User: The target is a VapC family toxin from a type II toxin-antitoxin system of Thermofilum pendens: MPHSDEYTRLLPVDLGKLKAHVTTLTVLEVLTFIYYSQRASVQNDAFEAISRLYELVPLAPKLIIRAAQLYADCLHHNYVPEVVDLVNVSAALENNLVLVSASPSNYRAYEKYGVVVIGVQDLVSVLDKI

The starting binder is this nanobody: QVQLQESGGGLVQAGSSLRLACAATGSNISKYTLGWYRQAPGKQRGMVAIINSRGYTSYADSVKGRFTISRDNAKNTVYLQMNSLKPEDTATYYCHAIKLPDDFDDPLFYGYWGQGTQVTVSS

Structure prediction before any mutation:
């Protein structure tokens, strides 16, 4: 078993601790699915549960400006991005995060901006080695 | 301004290894995301490997387990170790460096490309 310093370097964002982040737009999508499914036992506590598990990345001014810059660049290169994906890319870039996705190939268009994207399987592999 | 110069390309047999290097001059690259891209004739330039300023890496599926990107900030250099080379890896390999400026008065980002180095893998 690696010592605690190895654990704190997996997703090093604050104080070397592992803390997963999620943008508030992704939270909107998740909550929309929960409310659409009408799962009463989850609905009342869903946002609170998400907030306890993740550091929320809000659409603050700096994130908005960065996302707009990248969106404009995409449009100049004849590519219309998915807005939530672009915001997630921008959040990762602004906060020096690794973007974790079930489908990392969906983010290939954005790798030219310097975002590092890994799959869920790659993350599990890294966590097993700590 | 950053100037990037690739080296280490060549003609090799399938199964061989090569190590590409990309030396940067003009500015320190420690805050840049660095990458290797490749382009075969008739194809678009595609990502091979990238490494951010914190050392996290991502790879194209076609090279995972065979290629390793690394950086040496003291030497202002990024490397690509290419093992178990296949004819499909034949391409011109380009070094790339990108940084998003902290100040929004600057350009969208500082992005630079090398001139490329040829890698040819014969069967």

Where do they meet?

Model: The nanobody's CDR3 loop lies against the target helix running through Lys62, Arg66 and Asp73, and reaches target Tyr113. CDR1 meets the target loop at Gly114, while CDR2 covers the neighbouring strand around Val116. Residues are numbered sequentially along each chain, with no antibody scheme. Every structure and outcome here comes from prediction, and none from a laboratory measurement.

User: What happens with serine in place of the binder's Pro101 and proline in place of Leu108?

Model: By the model, this variant is more likely to bind, and it becomes the incumbent, the design to beat. Ser101 keeps the backbone hydrogen bond to target Arg66. Leu108 touches target Gln69, Leu70 and Asp73, whereas proline touches only Gln69, so contacts don't explain the gain. Moving the proline may favor a useful CDR3 shape.

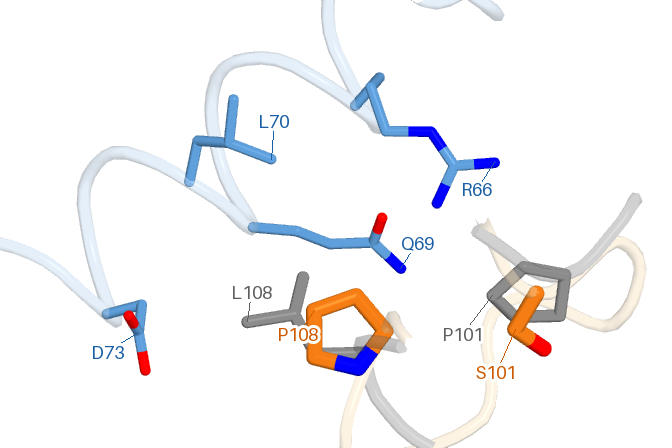
Proline in place of Leu108 and serine in place of Pro101 near target Arg66, Gln69, Leu70 and Asp73, with old side chains gray, new ones orange and target residues blue. Each close-up shows one of several predicted models, with close polar atoms joined by dashes; the text follows the consensus of the predictions, so the two can differ.

User: And aspartate in place of Gly55, with tryptophan in place of Ser58?

Model: Binding is far less likely, by the model, so the incumbent stays. Gly55 has no lasting contact, but Ser58 hydrogen-bonds to the backbone of target Val117. The variant finds no reliable placement. Tryptophan may be too bulky beside that strand, or the CDR2 turn may need glycine's flexibility.

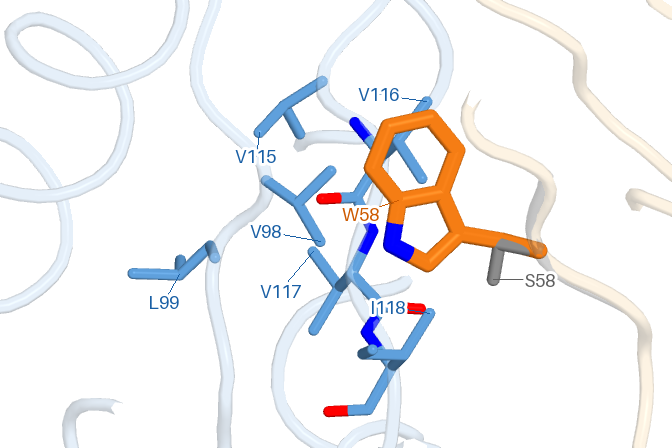
Tryptophan in place of Ser58, laid onto the earlier pose, near target Val116, Val117 and Ile118.

User: What about tryptophan in place of Tyr56 and histidine in place of Leu100?

Model: The model rates it less likely to bind, and both are dropped. Tryptophan keeps tyrosine's contacts with target Val98 and Val126 and adds Val13 and Ile118. Histidine keeps target Leu93 but loses Arg66, and binder Phe109 leaves target Tyr113. The CDR3 losses may outweigh the larger ring's reach.

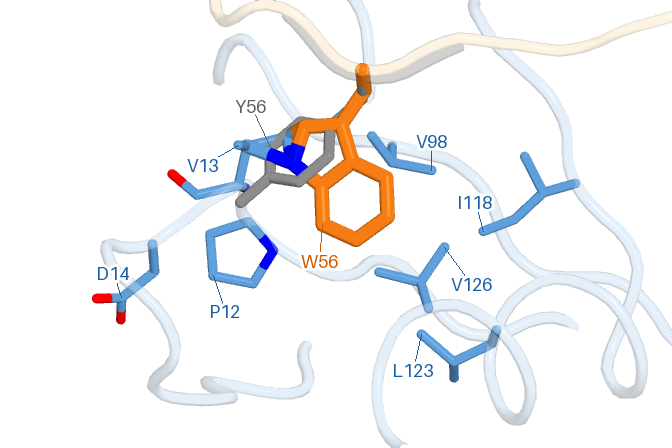
Tryptophan in place of Tyr56 near target Val13, Val98, Ile118 and Val126.

User: Leucine in place of Ile50, threonine in place of Gly55 and tyrosine in place of Phe104?

Model: It is about as likely to bind, by the model, so the incumbent holds. Position 50 trades target Val116 for Glu111, and position 104 keeps target Ile65 while trading Lys62 for Gln69. Thr55, like glycine, has no steady partner, so glycine seems not to be essential there.

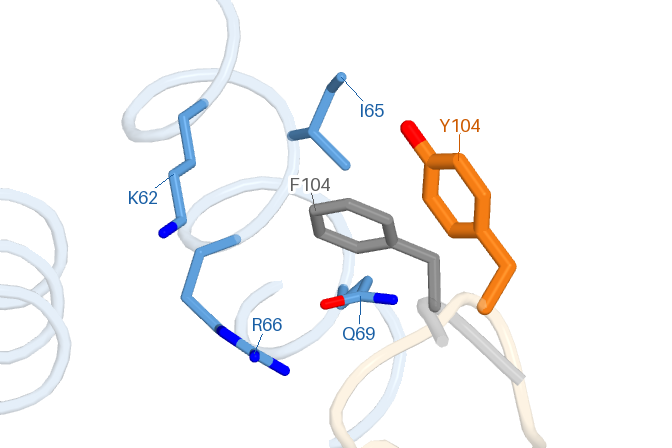
Tyrosine in place of Phe104 near target Lys62, Ile65, Arg66 and Gln69.

User: Suppose glutamine goes in place of Tyr56, Ser101 and Phe104.

Model: That leaves it less likely to bind, by the model, and none is kept. The binder shifts, and position 56 moves from target Val98 and Val126 to Val13 and Val116. Gln101 loses the bond to target Arg66, and Gln104 loses Lys62 and Ile65. Flexible polar chains probably cover these greasy patches less well than rings do.

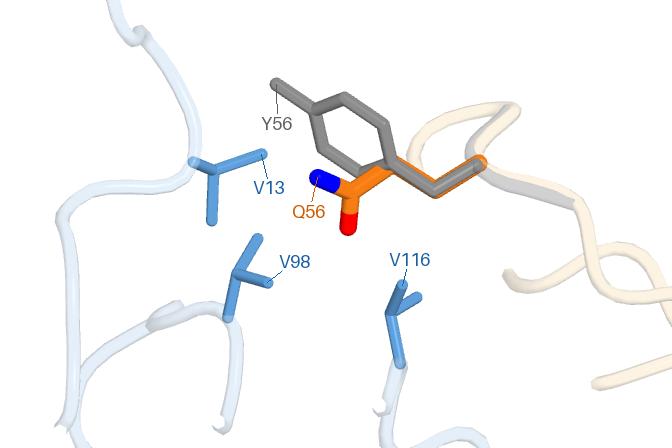
Glutamine in place of Tyr56, with the old binder laid onto the new pose, near target Val13, Val98 and Val116.

User: How about serine in place of Thr33 and phenylalanine in place of Tyr56?

Model: The model finds this more likely to bind, making it the incumbent. Serine preserves the hydrogen bond to the backbone of target Gly114, and phenylalanine still rests on target Val98 and Val126. Binder Phe109 gains target Asp73. Shedding a hydroxyl may suit the nonpolar valines, though neither change is tested alone.

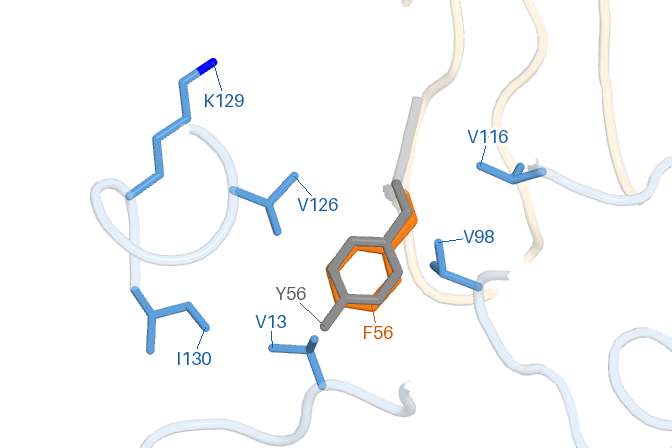
Phenylalanine in place of Tyr56 near target Val98, Val126 and Lys129.

User: Alanine in place of Thr57, valine in place of Ile98 and aspartate in place of Gly111?

Model: Binding becomes more likely, by the model, and all three join the incumbent. Position 57 still only grazes target Val116 and Ile118, position 98 stays on target Tyr113, and position 111 has no steady contact either way. Elsewhere, binder Ile50, His96 and Phe104 gain target Gly114, Lys112 and Arg66 respectively, suggesting the loops settle closer.

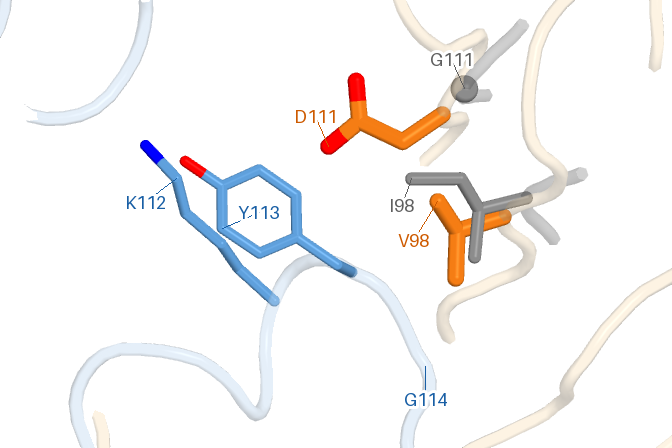
Valine in place of Ile98 and aspartate in place of Gly111 near target Lys112, Tyr113 and Gly114.

User: What does proline in place of Asn52 do, with valine in place of Phe104?

Model: The variant is much less likely to bind, by the model, and is discarded. In the incumbent, Asn52 lies against target Val116, while Phe104 spans target Lys62, Ile65 and Arg66 and makes a backbone hydrogen bond to Gln69. No dependable pose remains. Proline may distort CDR2, and valine lacks the ring's reach.

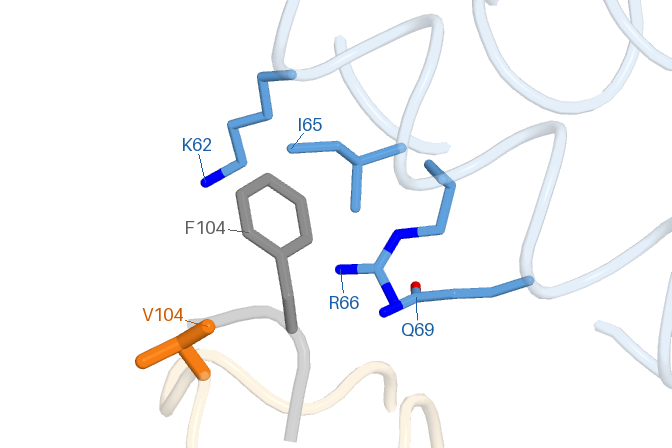
Valine in place of Phe104 near target Lys62, Ile65, Arg66 and Gln69.

User: Valine in place of Ile50, leucine in place of Val98 and glutamate in place of Leu100?

Model: The model makes binding far less likely, so the incumbent stands. The original residues touch target Glu111 and Gly114, Tyr113, and Arg66, Leu93 and Glu94 respectively, but the variant cannot be placed with confidence. One plausible cause is glutamate's charge landing beside target Leu93 and the like-charged Glu94.

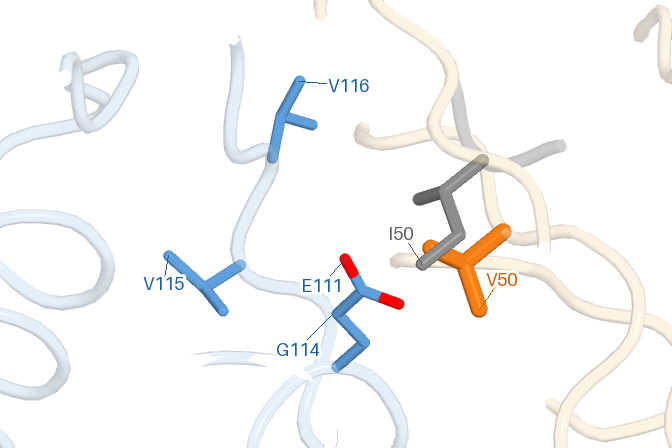
Valine in place of Ile50 near target Glu111, Gly114 and Val116.

User: Glycine in place of Arg54, leucine in place of Phe104 and alanine in place of Phe109?

Model: This is less likely to bind, by the model, and is set aside. Gly54 loses arginine's hydrogen bond to the backbone of target Asn96. Leu104 touches target Ile65 and Gln69 but gives up Lys62 and Arg66. Ala109 loses target Asp73 and only brushes Tyr113. Each smaller residue probably leaves surface uncovered.

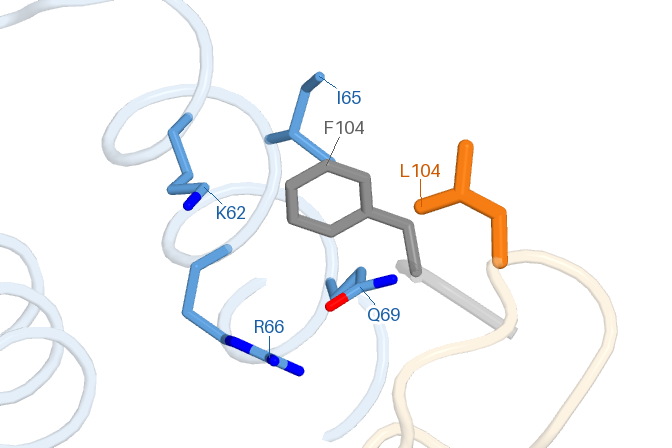
Leucine in place of Phe104 near target Lys62, Ile65, Arg66 and Gln69.

User: And methionine in place of Leu100, with arginine in place of Phe104?

Model: The model sees about the same chance of binding, and the incumbent remains. Methionine, also hydrophobic, keeps target Arg66 and Leu93, though not Glu94. Arg104 holds none of phenylalanine's contacts. The contacts don't explain why this costs so little, and it cautions against calling that ring indispensable.

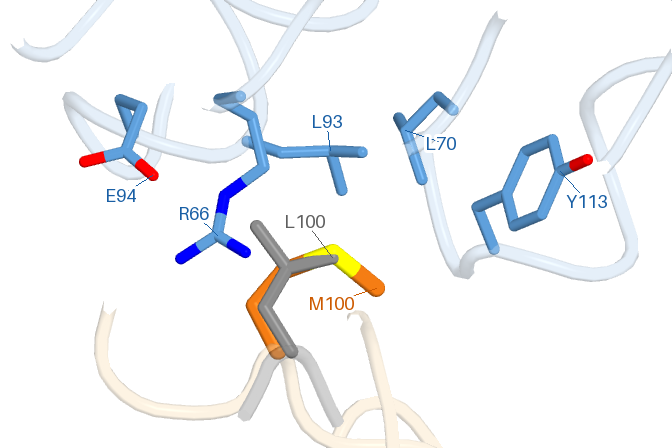
Methionine in place of Leu100 near target Arg66, Leu93 and Glu94.

User: Leucine in place of Ile50, arginine in place of Gly55 and proline in place of His96?

Model: By the model it is far less likely to bind, and nothing carries forward. Leu50 keeps target Glu111 but loses Gly114. Arg55 loses a backbone hydrogen bond to target Lys129, and Pro96 loses target Lys112. Leu50 also appears in the earlier neutral variant, so suspicion falls on arginine beside a lysine, or proline disturbing the base of CDR3.

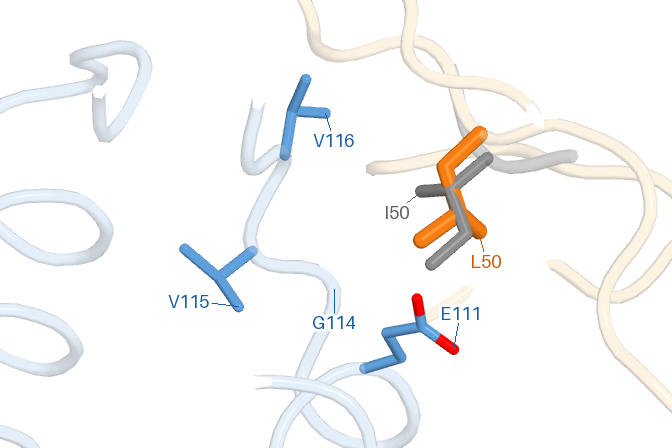
Leucine in place of Ile50 near target Glu111, Gly114 and Val116.

User: What about leucine in place of Phe104 and glycine in place of Phe109?

Model: Binding is less likely, by the model, leaving the incumbent in place. Leu104 retains only target Ile65, and Gly109 loses target Asp73 and Tyr113. Binder Tyr37 also loses its hydrogen bond to the backbone of target Glu111, so removing both rings may loosen the wider interface.

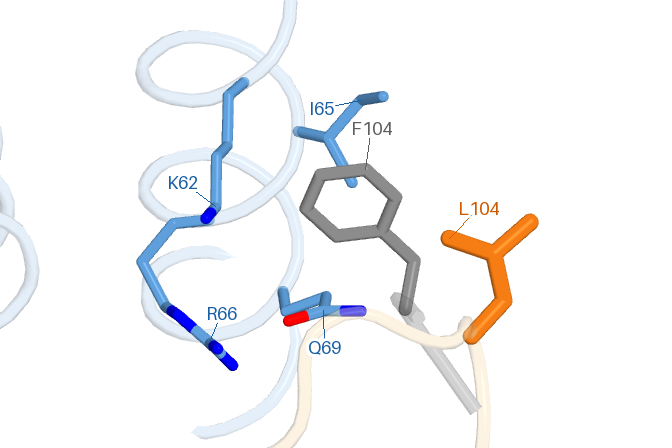
Leucine in place of Phe104 near target Lys62, Ile65, Arg66 and Gln69.

User: Methionine in place of Val98, glutamate in place of Ser101 and leucine in place of Pro108?

Model: The model judges it much less likely to bind, and it is dropped. Met98 keeps target Tyr113, Glu101 keeps the backbone bond to target Arg66, and Leu108 spreads from target Gln69 onto Leu70, Asp73 and Tyr113. Yet binder Ser33 and Ile50 stop nestling against target Gly114. A bulkier CDR3 may prop the binder away from that loop.

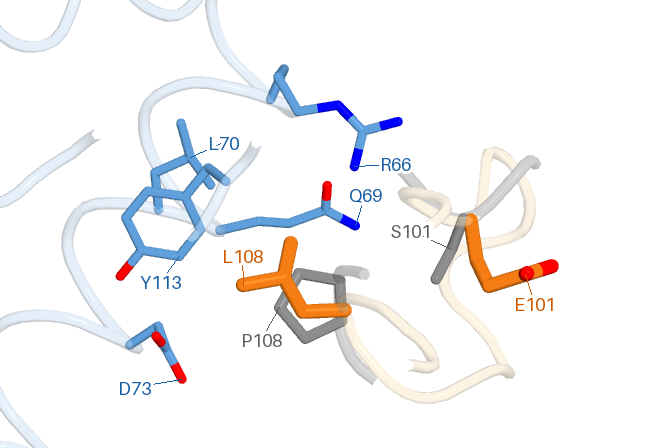
Leucine in place of Pro108 and glutamate in place of Ser101 near target Arg66, Gln69, Leu70, Asp73 and Tyr113.

User: Phenylalanine in place of Asn52 and methionine in place of Ala57?

Model: It comes out far less likely to bind, by the model, and neither is adopted. Asn52 sits against target Val116, and Ala57 skims Val116 and Ile118. With the larger residues no convincing pose emerges, perhaps because there is little room over that strand.

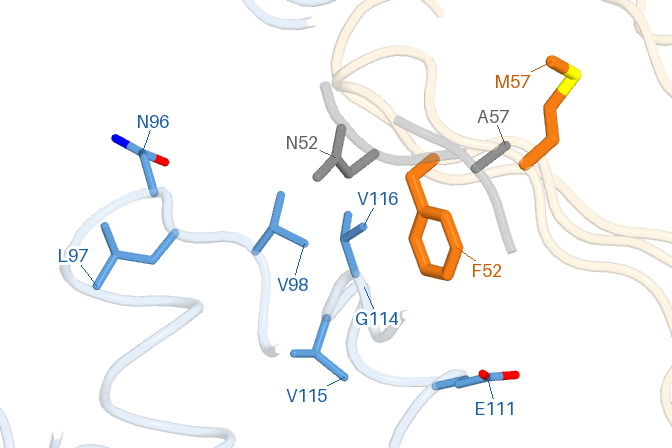
Phenylalanine in place of Asn52 and methionine in place of Ala57 near target Asn96, Val98 and Val116.

User: Threonine in place of Val98 and leucine in place of Phe104?

Model: The model has this less likely to bind, so the incumbent is unchanged. Thr98 still touches target Tyr113, but brings a hydroxyl to a spot that may prefer a nonpolar group. Leu104 keeps target Ile65 and the backbone bond to Gln69, losing Lys62 and Arg66. Binder Tyr37 also loses its bond to target Glu111.

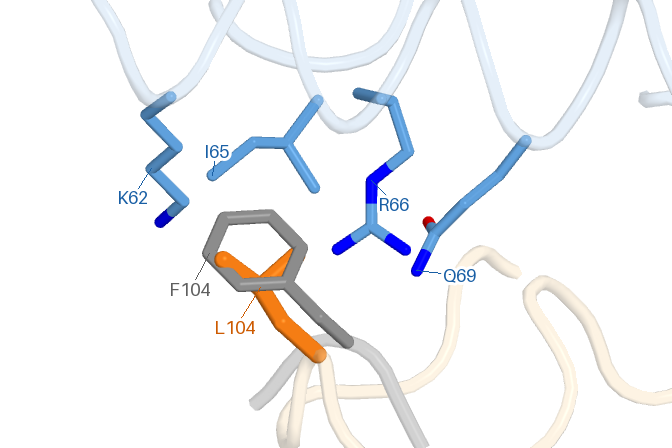
Leucine in place of Phe104 near target Lys62, Ile65, Arg66 and Gln69.

User: Which design is best overall?

Model: The one carrying Ser33, Phe56, Ala57, Val98, Ser101, Pro108 and Asp111: QVQLQESGGGLVQAGSSLRLACAATGSNISKYSLGWYRQAPGKQRGMVAIINSRGFASYADSVKGRFTISRDNAKNTVYLQMNSLKPEDTATYYCHAVKLSDDFDDPPFYDYWGQGTQVTVSS

By the model it is far more likely to bind than the start, though its predicted interface is only moderately confident.

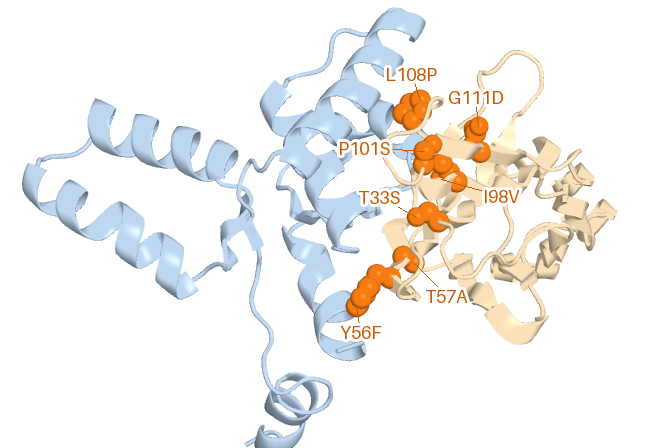
The whole final complex, with the target pale blue, the binder pale orange and side chains that differ from the start as orange spheres.

User: So what does this target want from a binder?

Model: The predictions favor a close fit around target Gly114 and Val116, with binder Ser33 bonding to the target backbone, Ile50 alongside, and compact residues at 52, 57 and 58. They favor phenylalanine at binder position 56 over target Val98 and Val126, and retain Arg54 against target Asn96.

In CDR3, they favor valine at 98 and phenylalanine at 109 against target Tyr113, leucine or methionine at 100 against target Leu93, and serine at 101 with proline at 108. Phenylalanine suits 104 on the target helix, although variants with tyrosine or arginine there hold level.

They disfavor bulk over the target strand, proline at binder 52 or 96, glutamate at 100, and small side chains at 104 and 109. Since changes always come in groups, these are inferences about single positions, and extra contacts alone do not promise better predicted binding.